Scientist: What surface does this binder cover on its target, a bacterial PrcB C-terminal domain-containing protein?

The target sequence: MEKQYLLVAEQMIFRNNRLTAINIWDQLTAIHSPAKFNFDLAFICGPSWQPGEYDLKFKIKAVTTGEEFEVGAIKVKITSEQSVFNAIASNVNIAMGEESGNVIFIVERDGQEIYSREYPVVYFYKIKQESQEAQEPVEA

The starting 67-residue minibinder: MKIKATFRFIKQANNDDGTSYYYLYAYDDDGELLLSYDSETGEETLYKEIPEEIKKELEEKFGIKFD

The predicted pose of the binder on its target:
């Protein structure tokens, strides 16, 4: 069984042969729209890949608009089928408009999607704004 | 949407005696290789000059030392 995980956190640290994820996220949360998010991510995989060279591409897709953005692309070499590996991106910055909806993180290998995970995007003040949009009658 | 990220790729391996080590590869924001590190030997290979902000991150978060 292939192990493939994507984690989003405030910080990813790799020291002493160990990955530490600080404050793992289950969703992207902001005070209000439009919002900016800053985070680290990690794609943790192994040991199922055959030895070889692979082009990895990391993308984010806005669910509502279908718009895709590249986080980055790297070439990697796997030399053992038993390798466990991590691809870590630091300081990912995204800006979300009100109409973007949730996001999907996508990992491609040699142009083929091998992993995806959807994250909710939640706004605290969106509910409060909707309540305030109910207008009070204007008296003549 | 704006995205700004640099990648670190870490391969974990085992010696015959069961101890483990790793290789770390650091890339710039264009996906070009900057450095490789072998944790078993301590050997660093520099492929390009590394921006100071990336050196600081590598020291703080990834345990790489620059002399």
């Amino acid at each position: 069984m292939e192990k493939q995980y994507l984690l989003v956190a405030e910080q990813m640290i790799f020291r002493n042969n160990r990955l530490t994820a600080i404050n793992i996220w289950d969703q992207l949360t902001a005070i209000h729209s439009p919002a900016k998010f800053n985070f680290d991510l990690a794609f943790i995989c192994g040991p199922s890949w055959q030895p070889g060279e692979y082009d990895l591409k990391f993308k984010i897709k806005a669910v509502t608009t279908g718009e895709e953005f590249e986080v980055g692309a790297i070439k990697v070499k796997i030399t053992s089928e038993q390798s466990v590996f991590n691809a870590i991106a630091s300081n990912v910055n995204i800006a979300m408009g009100e109409e973007s909806g949730n996001v999907i993180f996508i990992v491609e290998r040699d142009g083929q999607e091998i992993y995806s995970r959807e994250y909710p995007v939640v706004y605290f003040y969106k509910i409060k704004q909707e309540s305030q949009e109910a207008q009070e009658p204007v008296e003549a | 949407m704006k995205i700004k990220a640099t990648f670190r790729f870490i391969k974990q391996a085992n010696n015959d005696d069961g101890t483990s080590y790793y290789y770390l590869y650091a890339y710039d924001d264009d996906g070009e290789l900057l450095l490789s590190y072998d944790s078993e030997t301590g050997e660093e290979t520099l492929y390009k000059e590394i921006p100071e902000e990336i050196k600081k991150e590598l020291e703080e978060k990834f345990g790489i030392k620059f002399d």

Colleague: Mostly strands. The binder's first strand pairs with the target's Val84 to Ser90 and covers hydrophobic residues such as Phe58 and Ile74, while its helix sits by target Phe14. All structures and binding outcomes here are computer predictions, not measurements. Each mutant is compared with the baseline, the best design so far.

Scientist: Binder Tyr22 rests against target Phe14 and Asn17. What happens to binding with Y22F?

Colleague: It's predicted to weaken. Phenylalanine keeps both contacts, so they don't explain the decline.

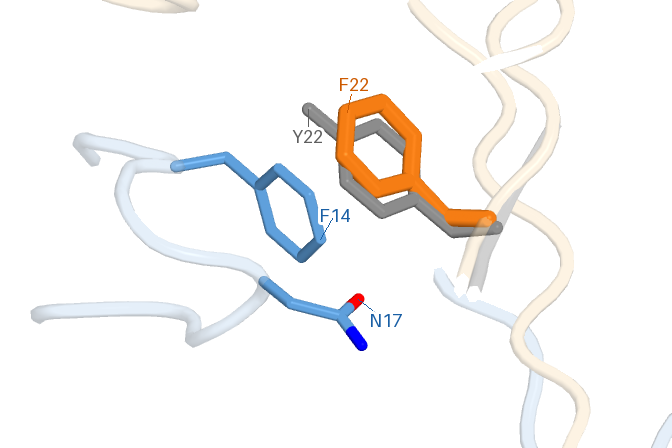
Y22F beside target Phe14 and Asn17, with the old side chain gray, the new one orange and target residues blue. These views use one predicted model apiece and draw its polar contacts as dashes; the text goes by what most predictions agree on, which may be fewer bonds.

Scientist: Binder Phe7 lies among target Phe58, Ile74 and Ala89, Ile10 touches target Phe14, and Lys61 forms a salt bridge with target Asp40. Would F7Y+I10K+K61E bind more strongly?

Colleague: No, predicted binding is far weaker, and no reliable pose emerges. Polar groups in hydrophobic sites and a glutamate facing Asp40 are all plausible causes.

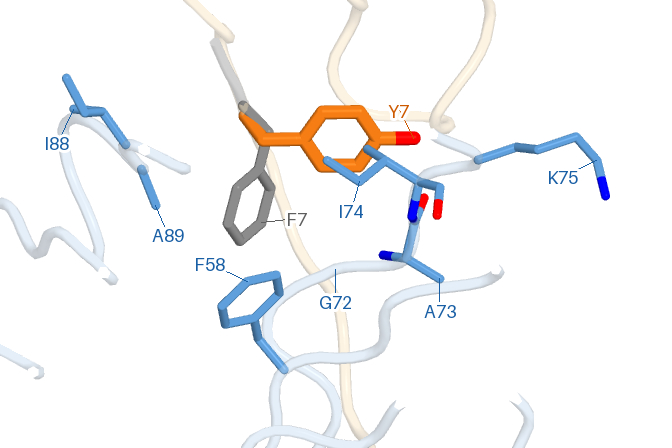
F7Y laid onto the earlier pose, near target Phe58, Ile74 and Ala89.

Scientist: Binder Ile10 also pairs with target Asn86. Binder Lys11 hydrogen-bonds to target Lys77's backbone, Tyr22 touches target Phe14, and Glu60's backbone bonds to target Arg15. Is I10Y+K11I+Y22M+E60I worth keeping?

Colleague: No, modelled binding drops sharply. The pose shifts: Tyr10 moves to target Ile74, Ile11 makes only glancing contact, and Met22 has no steady partner. Ile60 keeps its backbone bond. The strand pairing seems disturbed, but no single edit can be blamed.

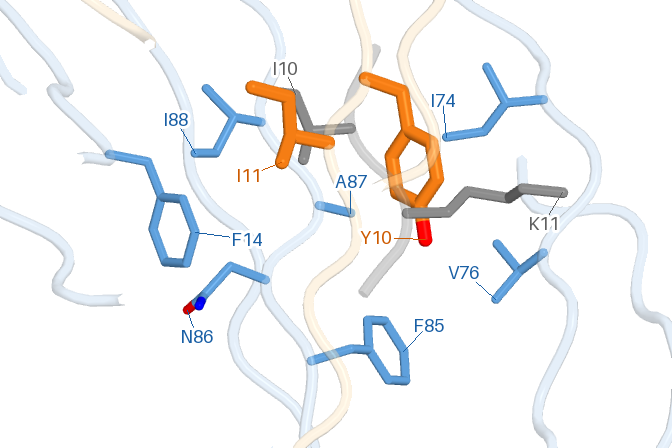
I10Y and K11I near target Phe14, Ile74 and Asn86, with the old binder laid onto the new pose.

Scientist: Binder Phe7 covers that hydrophobic patch around target Phe58 and Ile74. What happens with F7Y alone?

Colleague: Binding is predicted to get much weaker. The binder shifts, and Tyr7 retains only target Gly72 and Ala89. The pocket probably has neither room nor a partner for the hydroxyl.

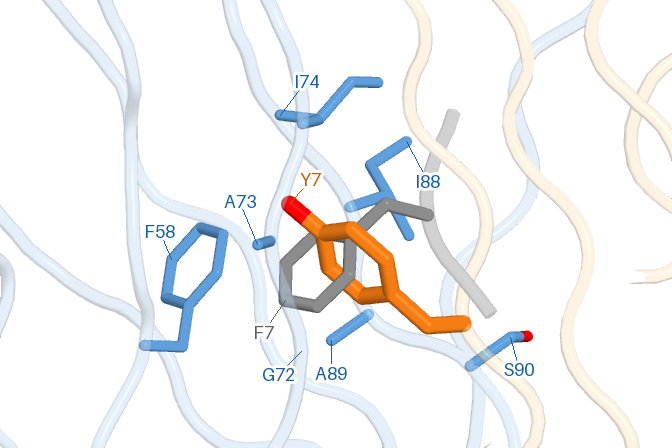
F7Y near target Phe58, Gly72, Ile74 and Ala89.

Scientist: Binder Arg8 pairs with target Ile88, Lys11 bonds to target Lys77, Glu57 bonds to target Ser90, and Gly63 grazes target Arg15. Would R8M+K11R+E57N+G63W strengthen binding?

Colleague: No, it's expected to weaken instead. Met8 adds packing on target Ile88, Arg11 switches to target Thr79, Asn57 keeps its bond, and Trp63 leans on Arg15. Binder Phe9 loses target Ile74 and Glu60 loses Arg15, which may outweigh the gains.

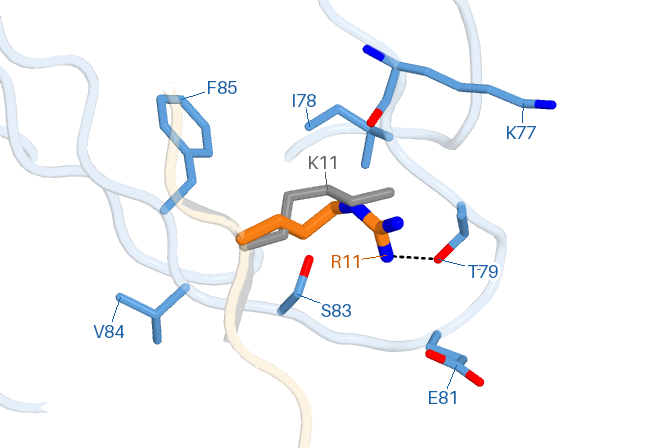
K11R near target Lys77, Thr79 and Ser83.

Scientist: Binder Thr6 pairs backbone to backbone with target Ser90. Would T6P be worth adopting?

Colleague: No, predicted binding declines steeply. Pro6 only brushes Ser90, and binder Ile3, Phe7 and Phe9 lose some packing. Proline restricts the backbone and lacks an amide hydrogen, which may upset the pairing in this particular sequence.

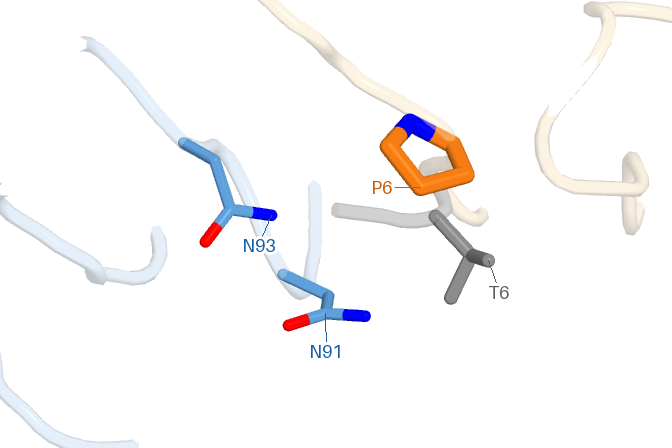
T6P near target Asn91 and Asn93, with the old binder laid onto the new pose.

Scientist: Binder Arg8 pairs with target Ile88, Ala13 has no steady contact, and Tyr27 touches target Ile74 and bonds to target Lys75's backbone. What happens with R8Y+A13L+Y27F?

Colleague: Predicted binding improves, making this the baseline. Tyr8 keeps the pairing and lies across target Ile88 and Ser90, Leu13 reaches target Glu81 and Gln82, and Phe27 stays on Ile74 without the hydrogen bond. Binder Met1 and Ile3 also pair with target Glu70. Added packing and pairing may help, though the edits share the credit.

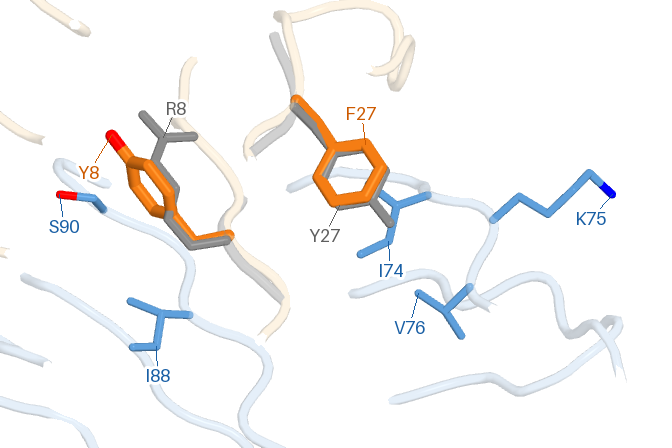
R8Y and Y27F near target Ile74, Lys75, Ile88 and Ser90.

Scientist: Besides pairing with Glu70, binder Ile3 touches target Phe69 and Val71. Would I3V bind more strongly?

Colleague: No, modelled binding stays about the same, as does the baseline. Valine makes the same contacts, so the extra carbon seems dispensable.

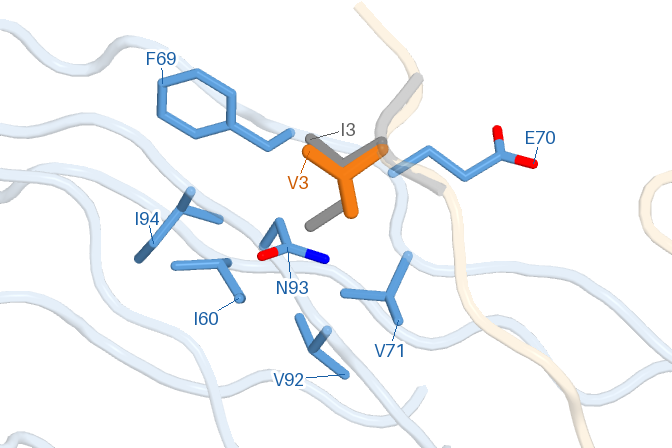
I3V near target Phe69, Glu70 and Val71.

Scientist: Binder Lys2 only skims target Glu70. Is K2N worth keeping?

Colleague: Not especially; predicted binding barely changes. Asn2 skims target Asn93 instead. The neighbouring backbone bonds to Glu70 disappear while binder Phe9 gains target Ile78, perhaps an even trade.

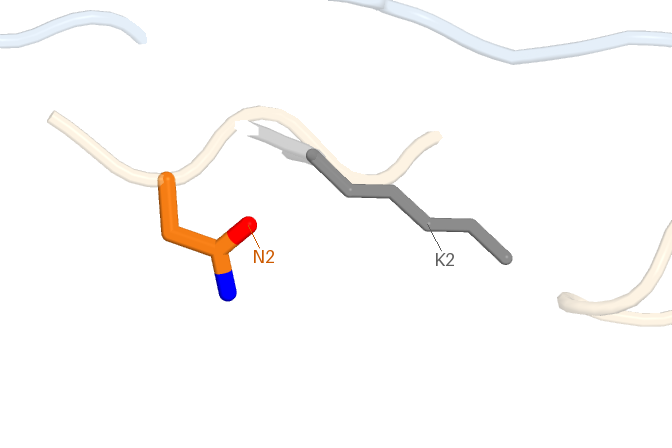
K2N with the old binder laid onto the new pose and no target residue close enough to draw.

Scientist: Binder Met1 touches target Phe69, Phe9 contacts target Val76, Phe85 and Ala87, and Glu57 bonds to target Ser90 and Asn91. What happens with M1N+F9I+E57H?

Colleague: Computed binding gets weaker. Asn1 adds a bond to target Glu67, Ile9 trades Phe85 for target Ile74, and His57 makes neither of the glutamate's bonds. Binder Lys61 also lets go of Ser90. The lost ring or lost polar bonds could be responsible.

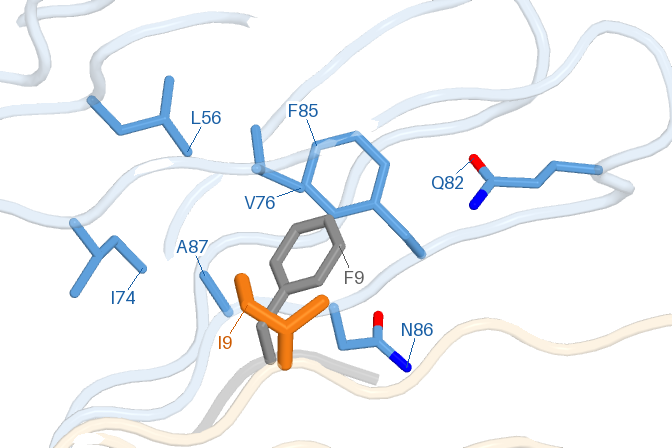
F9I near target Ile74, Val76, Phe85 and Ala87.

Scientist: Binder Met1 also pairs with target Glu68 and Glu70. Would M1S strengthen binding?

Colleague: No, it's expected to stay about level. Serine keeps the pairing and gives up target Phe69, suggesting this side chain contributes little.

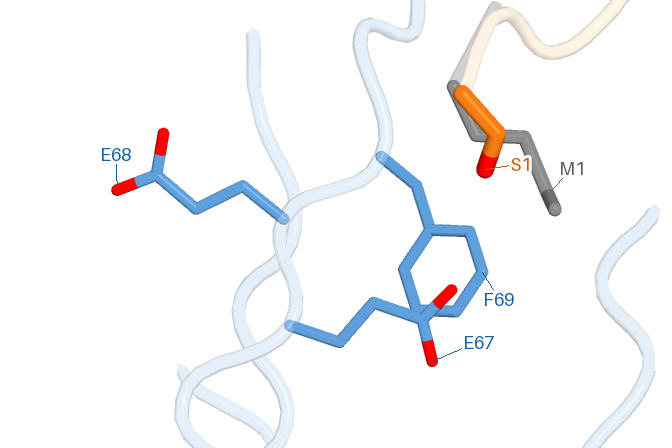
M1S near target Glu67, Glu68 and Phe69.

Scientist: Binder Lys61 touches target Ile13, bonds to target Phe14 and Ser90, and forms the Asp40 salt bridge. Is K61Q worth adopting?

Colleague: No, predicted binding declines. Glutamine keeps those partners, but the salt bridge becomes a neutral hydrogen bond, and binder Glu57 loses target Ser90 and Asn91. The positive charge probably matters, consistent with the poor showing of the mutant containing K61E.

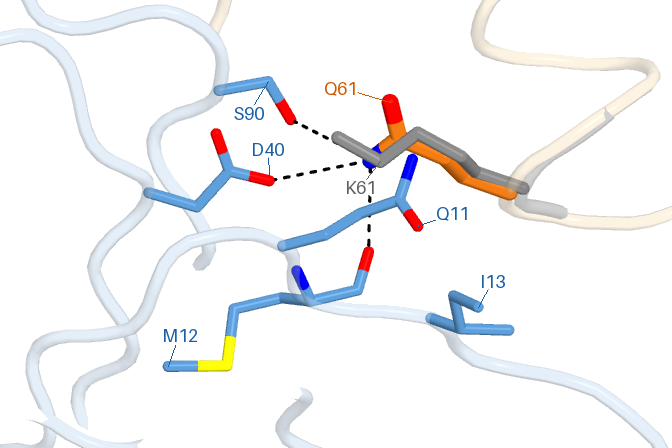
K61Q near target Ile13, Asp40 and Ser90.

Scientist: Binder Lys11 bonds to target Lys77's backbone and touches target Gln82. What happens with K11E?

Colleague: Modelled binding improves, and this becomes the baseline. Glu11 settles against target Ile78 and hydrogen-bonds to target Ser83 and to both the backbone and side chain of Thr79. A carboxylate can accept bonds from hydroxyls and backbone amides, which likely suits this loop.

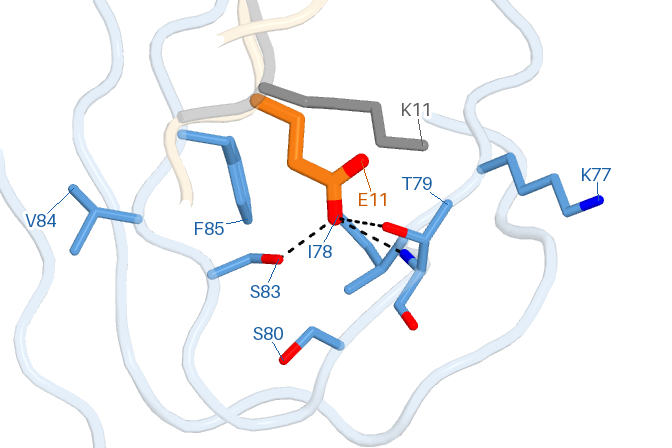
K11E near target Lys77, Ile78, Thr79 and Ser83.

Scientist: Binder Met1 touches target Phe69, Thr6 pairs with target Ser90, Phe7 fills the pocket at target Phe58 and Ile74, and Ser20 grazes target Asn17. Would M1S+T6P+F7I+S20P bind more strongly?

Colleague: Yes, it's predicted to, so all four edits enter the baseline. Ile7 still reaches Phe58 and Ile74, while Ser1 and Pro20 make little contact. Pro6 now keeps the Ser90 bond, presumably through its carbonyl, and binder Ala5 gains a backbone bond with target Val71. The smaller residue at 7 may help accommodate the proline, but that isn't isolated.

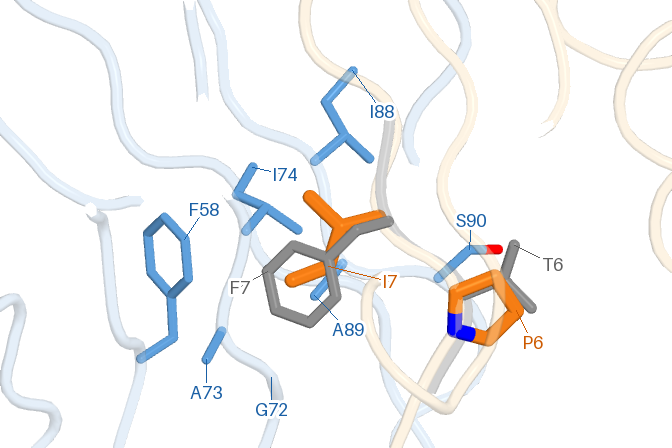
F7I and T6P near target Phe58, Ile74, Ala89 and Ser90.

Scientist: Binder Pro6 pairs with target Ser90, Tyr21 grazes target Asn17, Tyr22 touches target Phe14 and Asn17, and Gly31 skims target Ala73. Is P6Q+Y21E+Y22H+G31Q worth keeping?

Colleague: No, computed binding falls. Gln6 keeps the pairing, Glu21 stays peripheral, His22 bonds to Asn17, and Gln31 meets Ala73. Binder Ala5 loses target Val71 and Ile7 loses target Phe58, so the strand may sit less snugly.

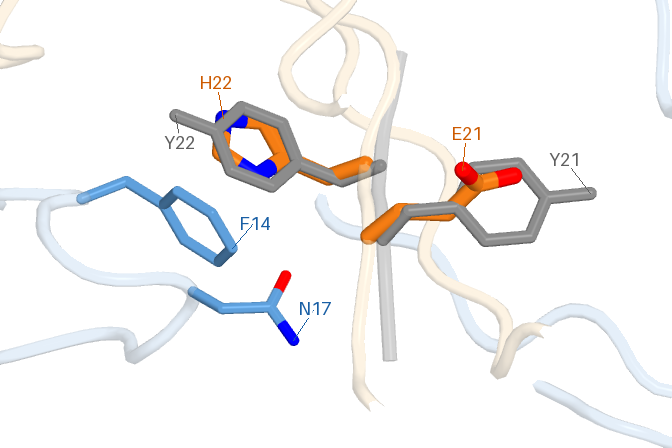
Y22H and Y21E near target Phe14 and Asn17.

Scientist: Binder Ile3 now touches target Phe69, Asn93 and Ile94 and pairs with target Glu70. What happens with I3V here?

Colleague: Nothing much; predicted binding is roughly unchanged. Valine loses the pairing but keeps the packing and adds target Val71, so either side chain seems adequate.

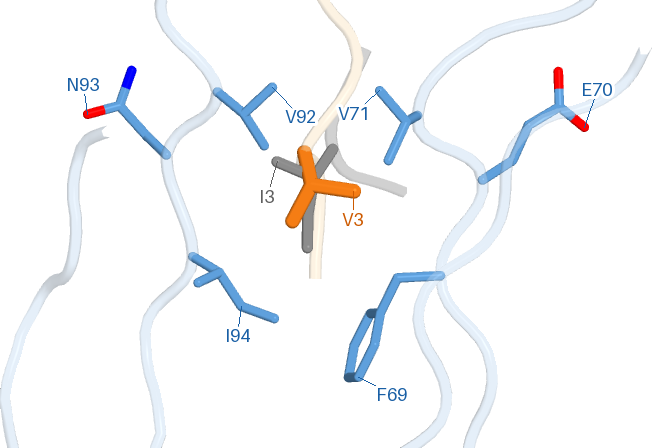
I3V near target Phe69, Val71, Asn93 and Ile94.

Scientist: Alongside binder Ile3 at target Phe69, there's Glu44, with no steady contact, and Glu60, whose backbone bonds to target Arg15. Would I3V+E44I+E60D strengthen binding?

Colleague: No, it's expected to stay about the same. Val3 touches target Phe69, Val71 and Ile94, Ile44 has no steady partner either, and Asp60 keeps a bond that needs only its backbone.

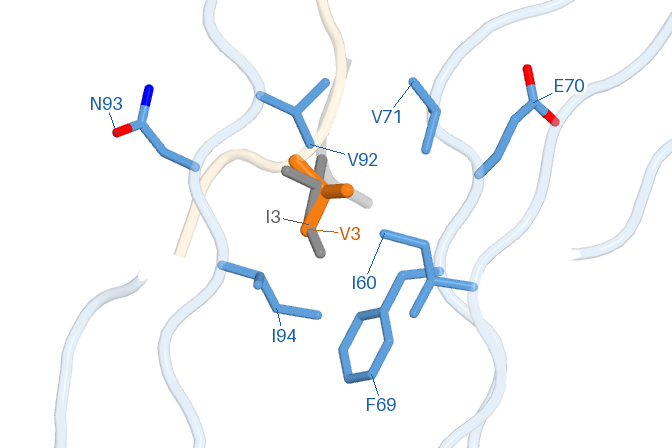
I3V near target Phe69, Val71 and Ile94.

Scientist: Binder Glu11 hydrogen-bonds to target Thr79 and Ser83. Would E11L be worth adopting?

Colleague: No, predicted binding is far weaker. Leu11 moves onto target Val76, Phe85 and Ala87, binder Phe9 moves to target Phe58, and Tyr8 replaces Pro6 opposite target Ser90. The strand appears to slip by two residues, probably because leucine cannot make the polar bonds and favors the hydrophobic patch.

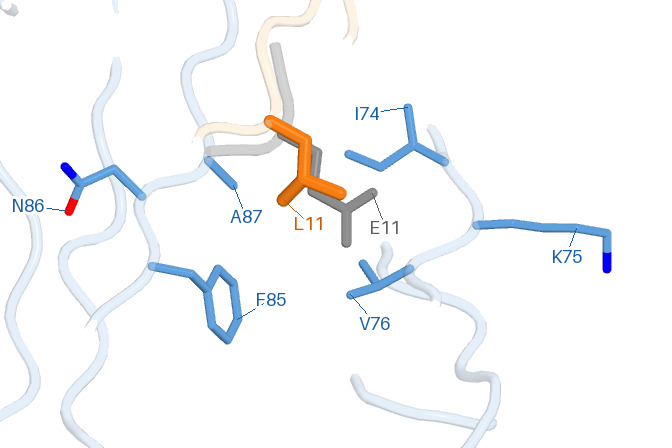
E11L near target Val76, Phe85 and Ala87, with the old binder laid onto the new pose.

Scientist: Binder Ile3 sits against target Phe69 and Ile94, Tyr23 grazes target Thr79, and Glu60 bonds to target Arg15. What happens with I3L+Y23Q+E60D?

Colleague: Modelled binding hardly moves, so the baseline stands. Leu3 keeps only Phe69, Gln23 has no steady contact, and Asp60 retains the backbone bond. These positions seem tolerant.

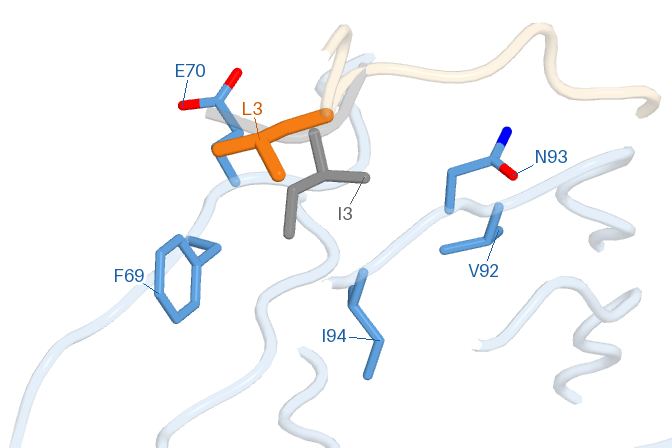
I3L near target Phe69, Glu70 and Ile94.

Scientist: Which design comes out best overall?

Colleague: The one carrying M1S+T6P+F7I+R8Y+K11E+A13L+S20P+Y27F. Its modelled interface is confident, and it's predicted to bind far better than the start.

Its sequence: SKIKAPIYFIEQLNNDDGTPYYYLYAFDDDGELLLSYDSETGEETLYKEIPEEIKKELEEKFGIKFD

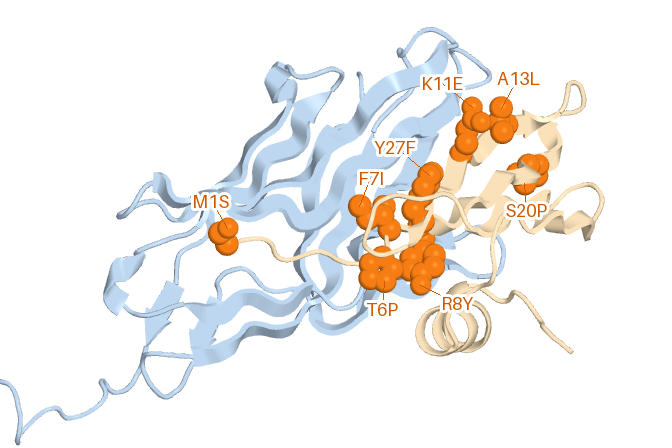
The whole final complex, with the target pale blue, the binder pale orange and side chains that differ from the start as orange spheres.

Scientist: So what does this target want from a binder?

Colleague: The predictions favor a strand, binder residues 6 to 12, paired in register with target Val84 to Ser90. They favor nonpolar side chains along it: isoleucine or phenylalanine at 7 against target Phe58 and Ile74, phenylalanine at 9 against target Val76 and Phe85, and isoleucine at 10 against target Phe14. Tyr8 and Phe27 add packing, though neither is tested alone.

The favored polar anchors are binder Glu11 at target Thr79 and Ser83, and binder Lys61 at target Asp40, with Glu57 nearby at target Ser90. Tyrosine is preferred at 22, while binder positions 1 to 3 are forgiving. The predictions argue against tyrosine at 7, a hydrophobic residue at 11 and losing the positive charge at 61. Proline at 6 depends on context, faring badly alone yet belonging to the best design.